Side-chain changes in a minibinder for phosphoribosyl-AMP cyclohydrolase

The target is phosphoribosyl-AMP cyclohydrolase.

Target sequence: MQIDFSKLDGLIPAVVQDDDSNEVLMVGFMNEEALARTRASGFATFFSRTRNTMWMKGETSGNLLKVRRLLIDCDVDTVLVRVERLGDGNVCHTGERTCFFRTLDEMTPDADRQLVEQAR

Starting binder sequence: NLAERYKERLVELFRQLVDVVVEVEDEKERKRRLNKIIRKIEKILNKTKDPEVKRKAETFILAGREMLQ

A model of the two together, with the target as the first chain:
């Protein structure tokens, strides 16, 4: 079984999920080398389409994503990365625990957006 | 300042850990190089008084030890 990188110009989506809480933390993209680095190091490494380079999540902040399991979807073109969060555990560059912290219902075309800050 | 220099050094050392695990096929040589880099991170951990540098160093040491397995 060969992983199908052909559908997105050498990339596959990588869904990142906390292995303990089952929260979906983020979605990134991996080329073949990023996946190989993820498997070899045990830490989630992605390909940035904006910077056109690989990056290991948490390499600057210390909030690394330690791989517990790697699963592939039925079409062999999307990877599920189940992780343990290291460091302070905040995954999003905005400081939130996950990148999925806003509801879409607050977004409109030509958008007046309301940003809701949640204190903890 | 000293804390920011340590943080930059830690990022460099961590990237070295990742490069070793990806590039060095021989297990004995890979483990030798990983241990050498881990010791450099441990020196920073032992010198620094900055809590953030300490936390980052500890996390990178843990990560390096996982790569040894």
């Amino acid at each position: 079984m060969q992983i199908d990188f052909s559908k997105l110009d050498g990339l596959i989506p990588a869904v990142v999920q906390d292995d303990d809480s089952n929260e979906v933390l983020m979605v990134g993209f991996m080329n073949e080398e990023a996946l190989a680095r993820t498997r070899a190091s045990g830490f989630a490494t992605f390909f940035s389409r904006t910077r056109n380079t690989m990056w290991m999540k948490g390499e600057t902040s210390g909030n690394l994503l330690k791989v517990r399991r790697l699963l592939i979807d039925c079409d062999v073109d999307t990877v599920l990365v189940r992780v343990e969060r290291l460091g302070d555990g905040n995954v999003c560059h905005t400081g939130e625990r996950t990148c999925f912290f806003r509801t879409l219902d607050e977004m409109t075309p030509d958008a007046d957006r309301q940003l809701v800050e949640q204190a903890r | 300042n000293l804390a920011e220099r340590y943080k930059e050094r830690l990022v460099e050392l961590f990237r070295q850990l990742v490069d070793v695990v990806v590039e060095v096929e021989d297990e004995k040589e890979r483990k030798r190089r990983l241990n050498k880099i881990i010791r450099k991170i441990e020196k920073i951990l032992n010198k620094t008084k900055d809590p953030e540098v300490k936390r980052k160093a500890e996390t990178f040491i843990l990560a390096g030890r996982e790569m040894l397995q």

All structures and mutation effects described here come from computational prediction, not from measurement.

Step 1. What does R15V/F60G, with one mutation in the binder's helix 1 and one in helix 3, do to the starting design? Result: The variant ranks lower, so the start remains the parent, the design on which the next step builds. Binder Arg15 forms a salt bridge with target Glu59, and binder Phe60 rests on target Gly62 and Leu64. Without that charge and that ring, the binder cannot be placed reliably. Either loss could be responsible.

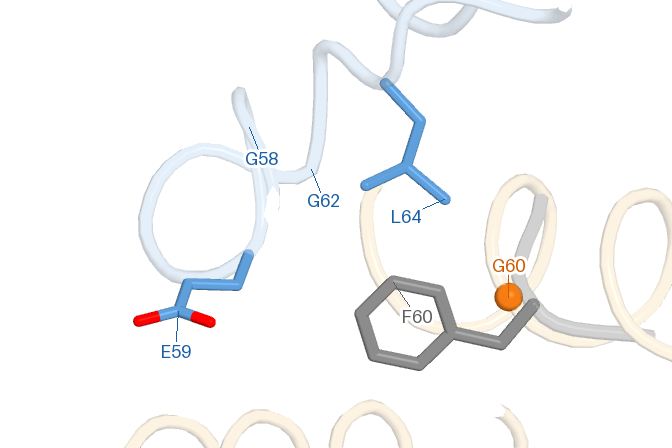
F60G is shown near target Gly58, Glu59, Gly62 and Leu64, with the old side chain in gray, the new residue in orange and the target in blue. The close-ups each come from a single predicted structure, whose polar contacts are dashed; some don't hold up in repeat predictions, and the text doesn't count them.

Step 2. How does V22E, in helix 1, fare? Result: It is predicted to impair binding and is dropped. Binder Val22 lies against target Arg37. Glutamate might seem a natural partner for arginine, yet no dependable complex emerges, which suggests that this spot suits nonpolar packing more than an added charge.

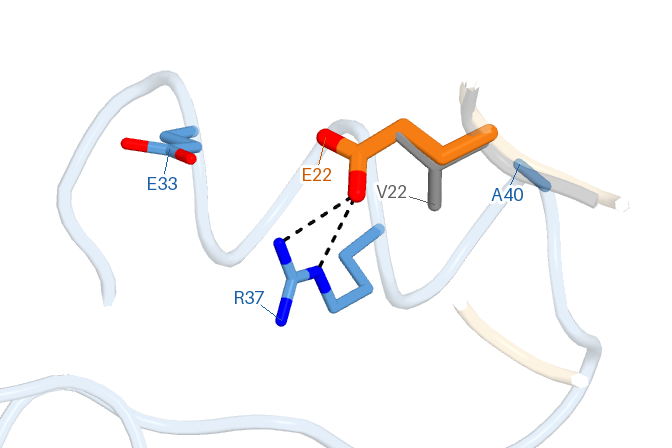
V22E is shown beside target Glu33, Arg37 and Ala40.

Step 3. What happens when F14Y/A63V enlarges side chains in helices 1 and 3? Result: This is a poorer predicted binder, and the parent stays. Binder Phe14 contacts target Met56 and Leu64, while binder Ala63 meets target Phe43. The variant's placement is uncertain. A hydroxyl on a nonpolar patch or a branched side chain in a tight space could each be the cause.

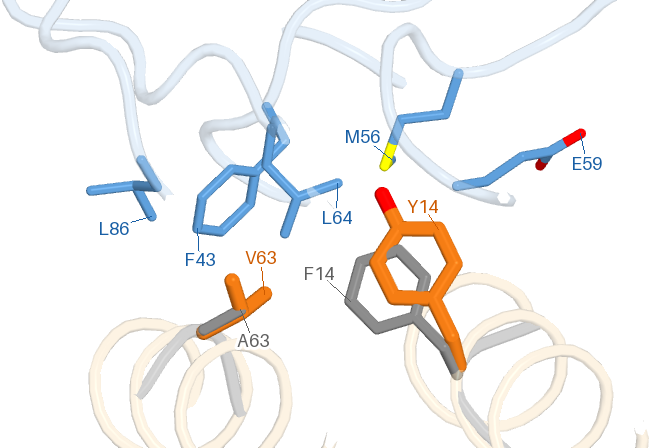
F14Y/A63V is overlaid on the parent's pose, with target Phe43, Met56, Glu59, Leu64 and Leu86.

Step 4. Does V18S/R55K change the ranking? Result: It ranks about the same and is not kept. Binder Val18, in helix 1, sits against target Met56, whereas serine only grazes target Met56 and Arg37. In helix 3, lysine replaces a loosely engaged arginine, touching target Gly87 and forming a salt bridge with target Asp88. The mutations may offset each other, or both may matter little.

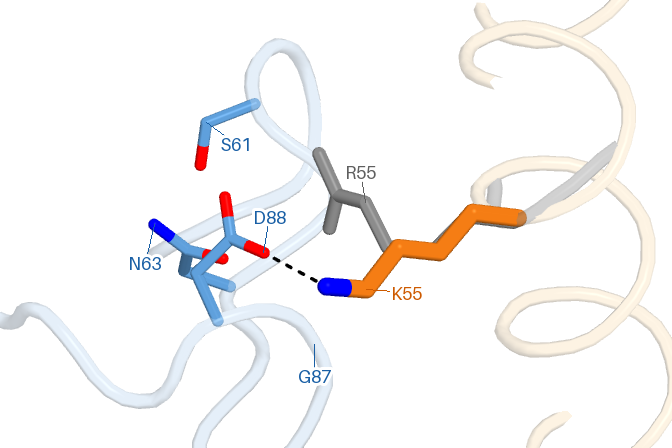
R55K is shown with target Ser61, Asn63, Gly87 and Asp88.

Step 5. What does R55K do alone? Result: Predicted binding is essentially unchanged, so the parent keeps Arg55. Binder Lys55 again reaches target Gly87 and pairs with target Asp88, but a salt bridge may gain little once both charges shed some water. Comparison with step 4 suggests that V18S is also close to neutral.

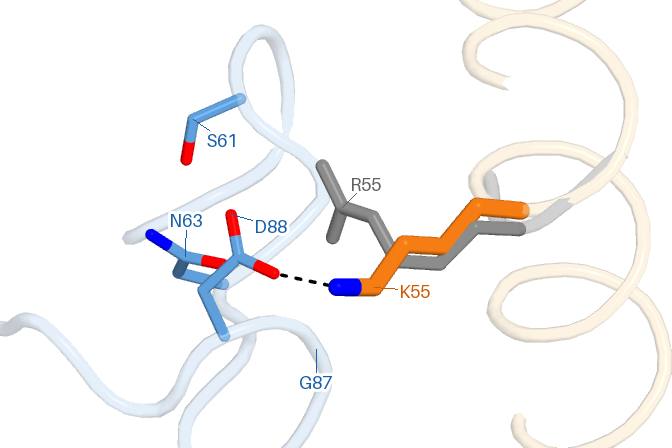
The single mutation R55K appears beside target Ser61, Asn63, Gly87 and Asp88.

Step 6. What if V18E/E66L adds an acid to helix 1 and removes one from helix 3? Result: The variant ranks level with the parent, which is retained. Binder Glu18 still touches target Met56 but sits near the like charge of target Glu59. Binder Leu66 gives up a salt bridge to target Lys66, though it still leans on that lysine and also reaches target Phe43. Added packing may balance the repulsion.

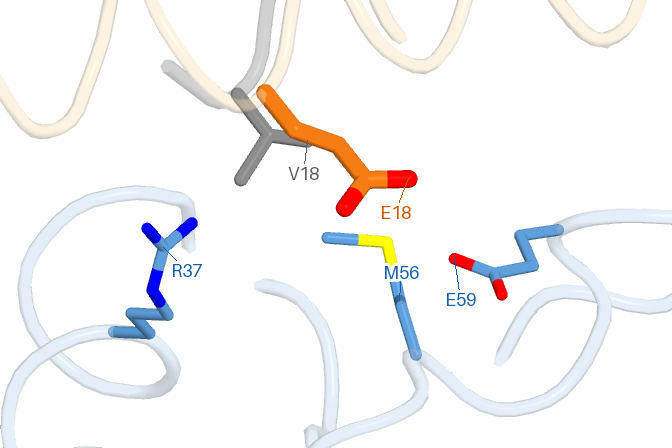
V18E is shown among target Arg37, Met56 and Glu59.

Step 7. What comes of V11T, in helix 1? Result: It is predicted to improve binding, and the variant becomes the parent. Binder Val11 only brushes target Glu59 and Thr60. Threonine is similar in size, but its hydroxyl lets it hydrogen-bond to the backbone of target Glu59 while nestling against that residue. Binder Phe60 now touches the same glutamate. A polar contact with no added bulk plausibly explains the gain.

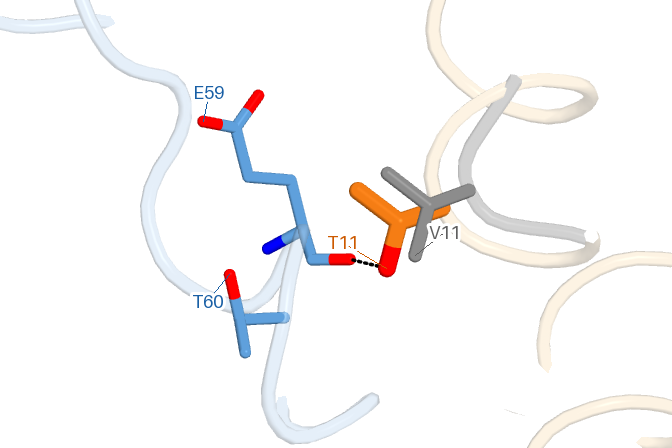
V11T is shown next to target Glu59 and Thr60.

Step 8. How does the binder respond to T11Y/T59H, which replaces two threonines with rings? Result: It ranks far lower, and neither mutation is kept. In the parent, Thr11 hydrogen-bonds to the target backbone, and Thr59 in helix 3 fits against target Leu64 and Leu86. The variant has no well-defined bound position, perhaps because one or both rings are too large.

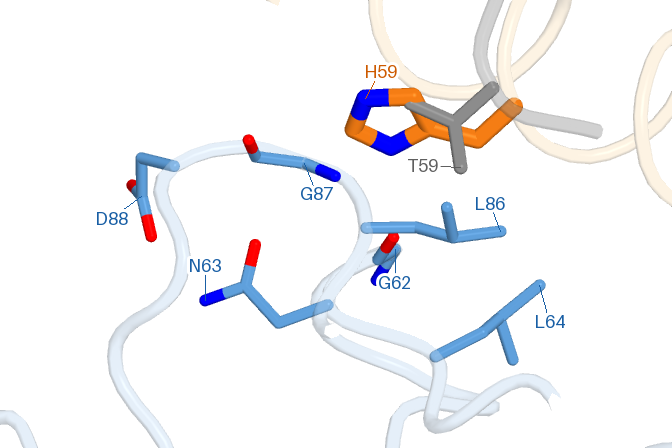
T59H is shown with nearby target residues, including Gly62, Leu64 and Leu86.

Step 9. And T11Y by itself? Result: It is predicted to diminish binding sharply and is discarded. Again no reliable complex forms, so this mutation suffices for a large drop, and the effect of T59H remains unknown. Tyrosine probably carries its hydroxyl too far out to reproduce the bond from binder Thr11 to the backbone of target Glu59, and its ring may crowd that loop.

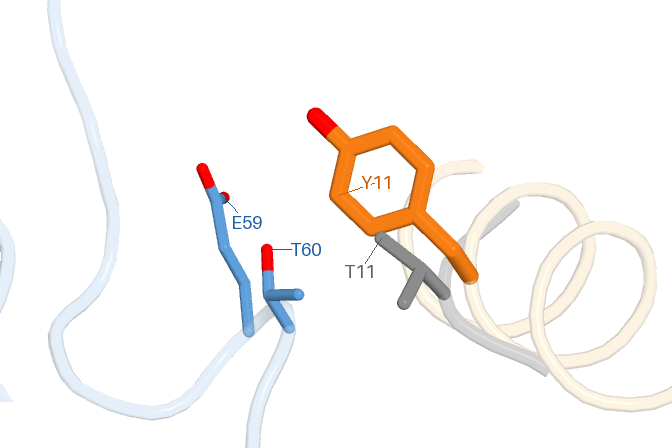
T11Y appears alongside target Glu59 and Thr60.

Step 10. Where does R15E/V22N, both in helix 1, rank? Result: It ranks far lower than the parent, which stands. The parent's Arg15 pairs with target Glu59, and its Val22 lies against target Arg37. Reversing the charge could turn attraction into repulsion, and asparagine makes a nonpolar contact polar. With no trustworthy placement for the variant, neither explanation can be checked.

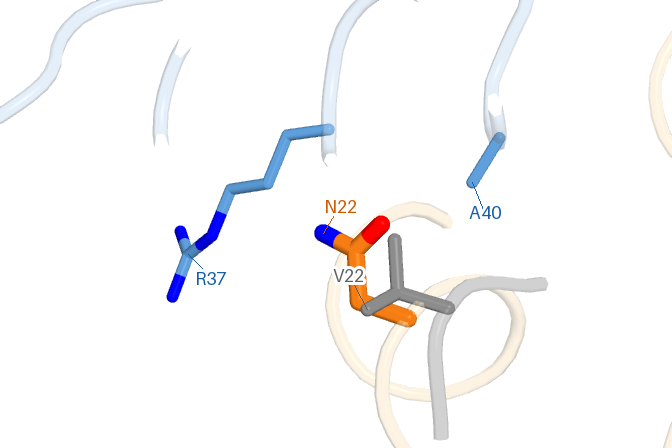
V22N is shown near target Arg37 and Ala40.

Step 11. What is the effect of K56M/F60Y, in helix 3? Result: The pair is predicted to impair binding and is set aside. Binder Met56 touches target Ser61 but cannot make lysine's hydrogen bond to the backbone of target Thr60. Binder Tyr60 stays on target Gly62 and Leu64 and adds hydrogen bonds to the backbone of target Gly58, Glu59 and Gly62. These may not repay the loss of the lysine or the cost of burying a hydroxyl.

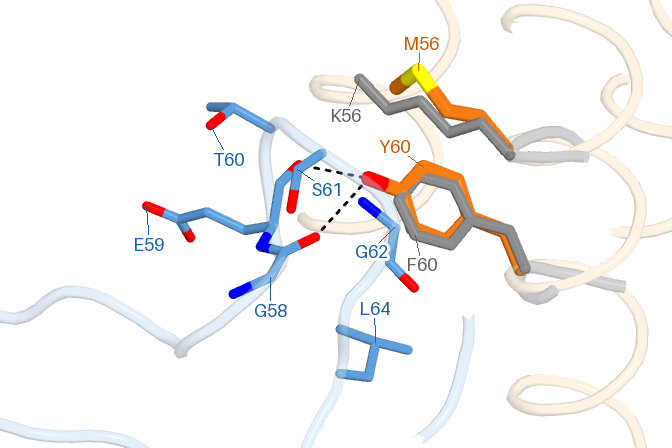
K56M/F60Y is shown along target Gly58 to Gly62 and Leu64.

Step 12. How does T11R compare with the parent? Result: It gives a poorer predicted binder, so threonine stays. Binder Arg11 lies against target Glu59 without forming a salt bridge, and the backbone hydrogen bond is gone. A short, well-placed hydroxyl seems more useful here than an opposite charge on a long chain.

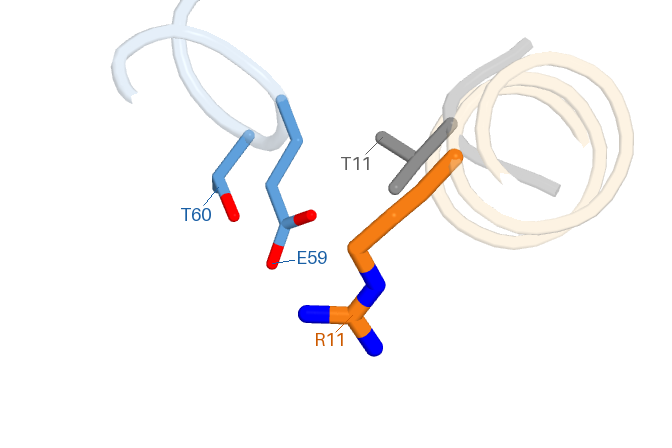
T11R is shown with target Glu59 and Thr60.

Step 13. What follows from the two charge changes in V18K/R55E? Result: The variant is a much poorer predicted binder and is not carried forward. Binder Lys18 keeps the contact with target Met56 and pairs with target Glu59, while binder Glu55 hardly reaches target Gly87 and Asp88. However, the binder loses the Thr11 hydrogen bond and the Arg15 salt bridge to target Glu59, along with its Asp19 salt bridge to target Arg37. The lysine may disrupt this network by competing for the glutamate, though R55E could contribute too.

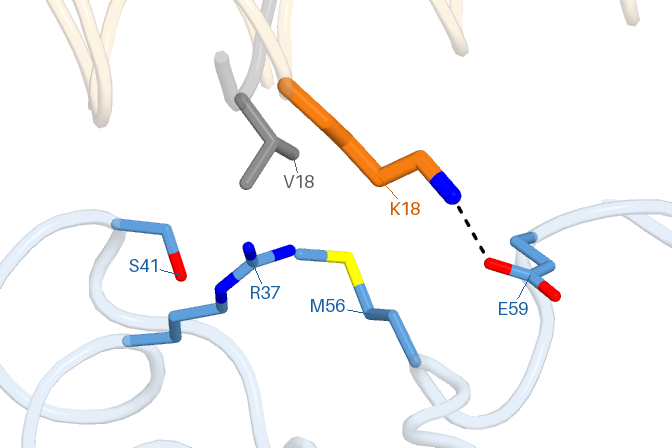
V18K appears among target Arg37, Ser41, Met56 and Glu59.

Step 14. What about A63L/E66D, near the end of helix 3? Result: It ranks lower, leaving the parent in place. Binder Leu63 keeps alanine's contact with target Phe43 and reaches target Leu86, but binder Thr59 loses its hold on target Leu64 and Leu86. Binder Asp66, shorter than glutamate, no longer forms a salt bridge with target Lys66. The leucine may prop the helix away from the surface, although the two effects are not separated.

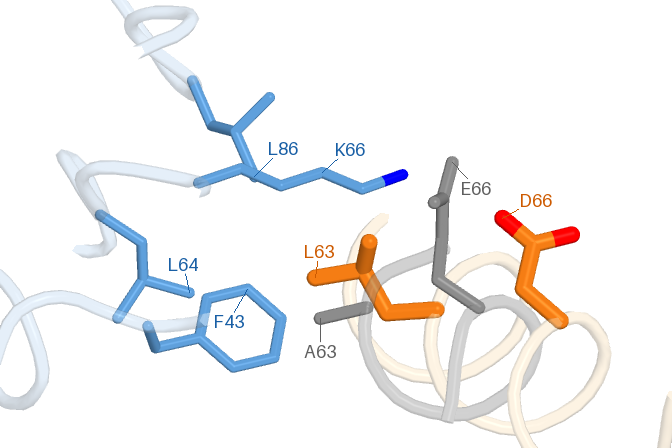
A63L/E66D is shown with target Phe43, Leu64, Lys66 and Leu86.

Step 15. How does V18P/F60H turn out? Result: It is predicted to diminish binding and is dropped. Binder Pro18 still meets target Met56, but proline tends to distort helices, and binder Thr11 loses its hydrogen bond. Binder His60 bonds to the backbone of target Glu59 but lacks phenylalanine's packing against target Glu59, Gly62 and Leu64. Either mutation could account for the decline.

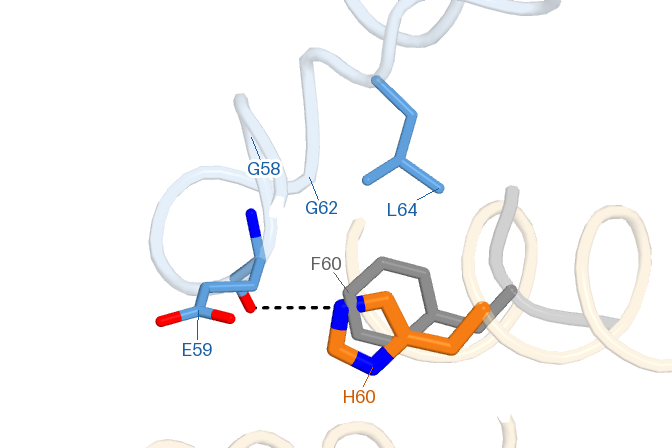
F60H is shown beside target Gly58, Glu59, Gly62 and Leu64.

Step 16. What do two histidines in helix 3, K56H/F60H, bring? Result: The variant ranks far lower, and the parent is unchanged. Binder His56 hydrogen-bonds to the backbone of target Thr60, as lysine does, and also to that of target Ser61. Binder His60 again trades packing for a backbone bond to target Glu59. As in step 11, extra hydrogen bonds accompany a lower rank. Lost packing may contribute, but the contacts do not explain the size of the drop.

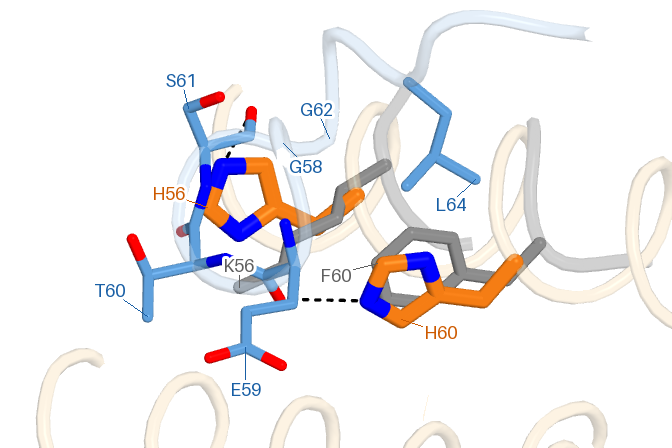
K56H/F60H appears along target Gly58 to Gly62 and Leu64.

Step 17. What does F14M/E66I, in helices 1 and 3, do? Result: It is predicted to boost binding, and both mutations pass into the new parent. Binder Met14 covers target Met56 and Leu64, as phenylalanine does. Binder Ile66 rests against target Lys66 without the former salt bridge. Flexible methionine may fit more easily, but the contacts show no obvious gain, and neither mutation can be credited alone.

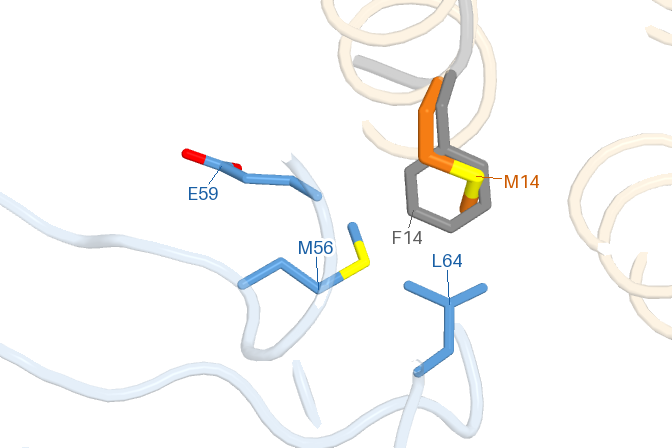
F14M is shown near target Met56, Glu59 and Leu64.

Step 18. How does M14V/D19E, in helix 1, compare? Result: The variant is a better predicted binder, and both mutations are kept. Binder Val14 stays on target Met56 and touches target Glu59 in place of Leu64. Binder Glu19 preserves the salt bridge to target Arg37, which binder Val18 now also contacts. A smaller side chain and a longer acid may let the helix settle more comfortably, though their separate contributions are unknown.

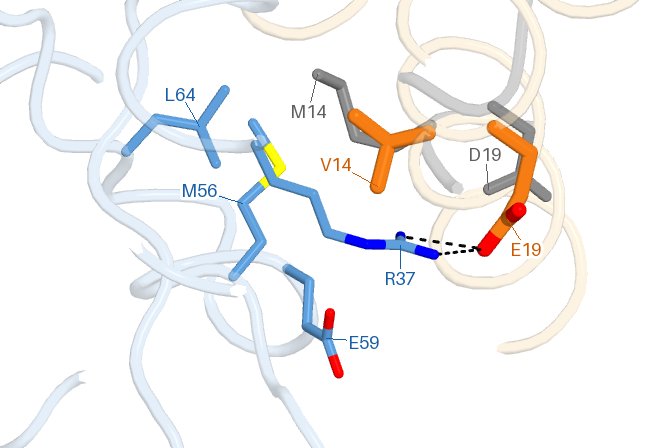
M14V/D19E is shown with target Arg37, Met56, Glu59 and Leu64.

The best design overall is the one from step 18. It carries V11T/F14V/D19E/E66I relative to the start, ranks far higher, and has a confidently predicted interface.

Final binder sequence: NLAERYKERLTELVRQLVEVVVEVEDEKERKRRLNKIIRKIEKILNKTKDPEVKRKAETFILAGRIMLQ

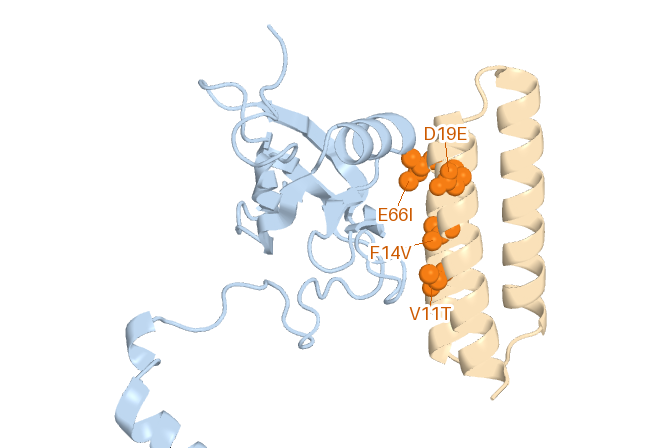
The whole final complex is shown with the target in pale blue, the binder in pale orange and the side chains that differ from the start as orange spheres.

What does this target want from a binder? The predictions favor a close polar fit to the target loop around Glu59 and Thr60. The binder supplies a small hydroxyl at position 11 and a lysine at 56 for the loop's backbone, and an arginine at 15 for the glutamate's charge. Binder Thr11 has the clearest support, since valine, arginine and tyrosine each rank lower in direct comparisons. At target Arg37, the favored designs offer an acid at binder position 19 and a nonpolar valine at 22.

Around these contacts, the predictions favor nonpolar packing. Binder Val14 and Val18 cover target Met56, although position 18 appears to tolerate serine. Binder Phe60 lies on target Gly62 and Leu64, and the compact binder Thr59 on target Leu64 and Leu86. Binder Ala63, Ile66 and Met67 gather around target Phe43. Salt bridges from binder positions 55 and 66 appear dispensable.

The predictions argue against large side chains at binder position 11 and glutamate at 22. Less certainly, because the evidence comes from paired mutations, they also disfavor replacing binder Arg15, Lys56 or Phe60, enlarging binder Ala63, or putting lysine or proline at 18. Against this target, they generally favor preserving existing packing and polar contacts over adding new bonds at their expense.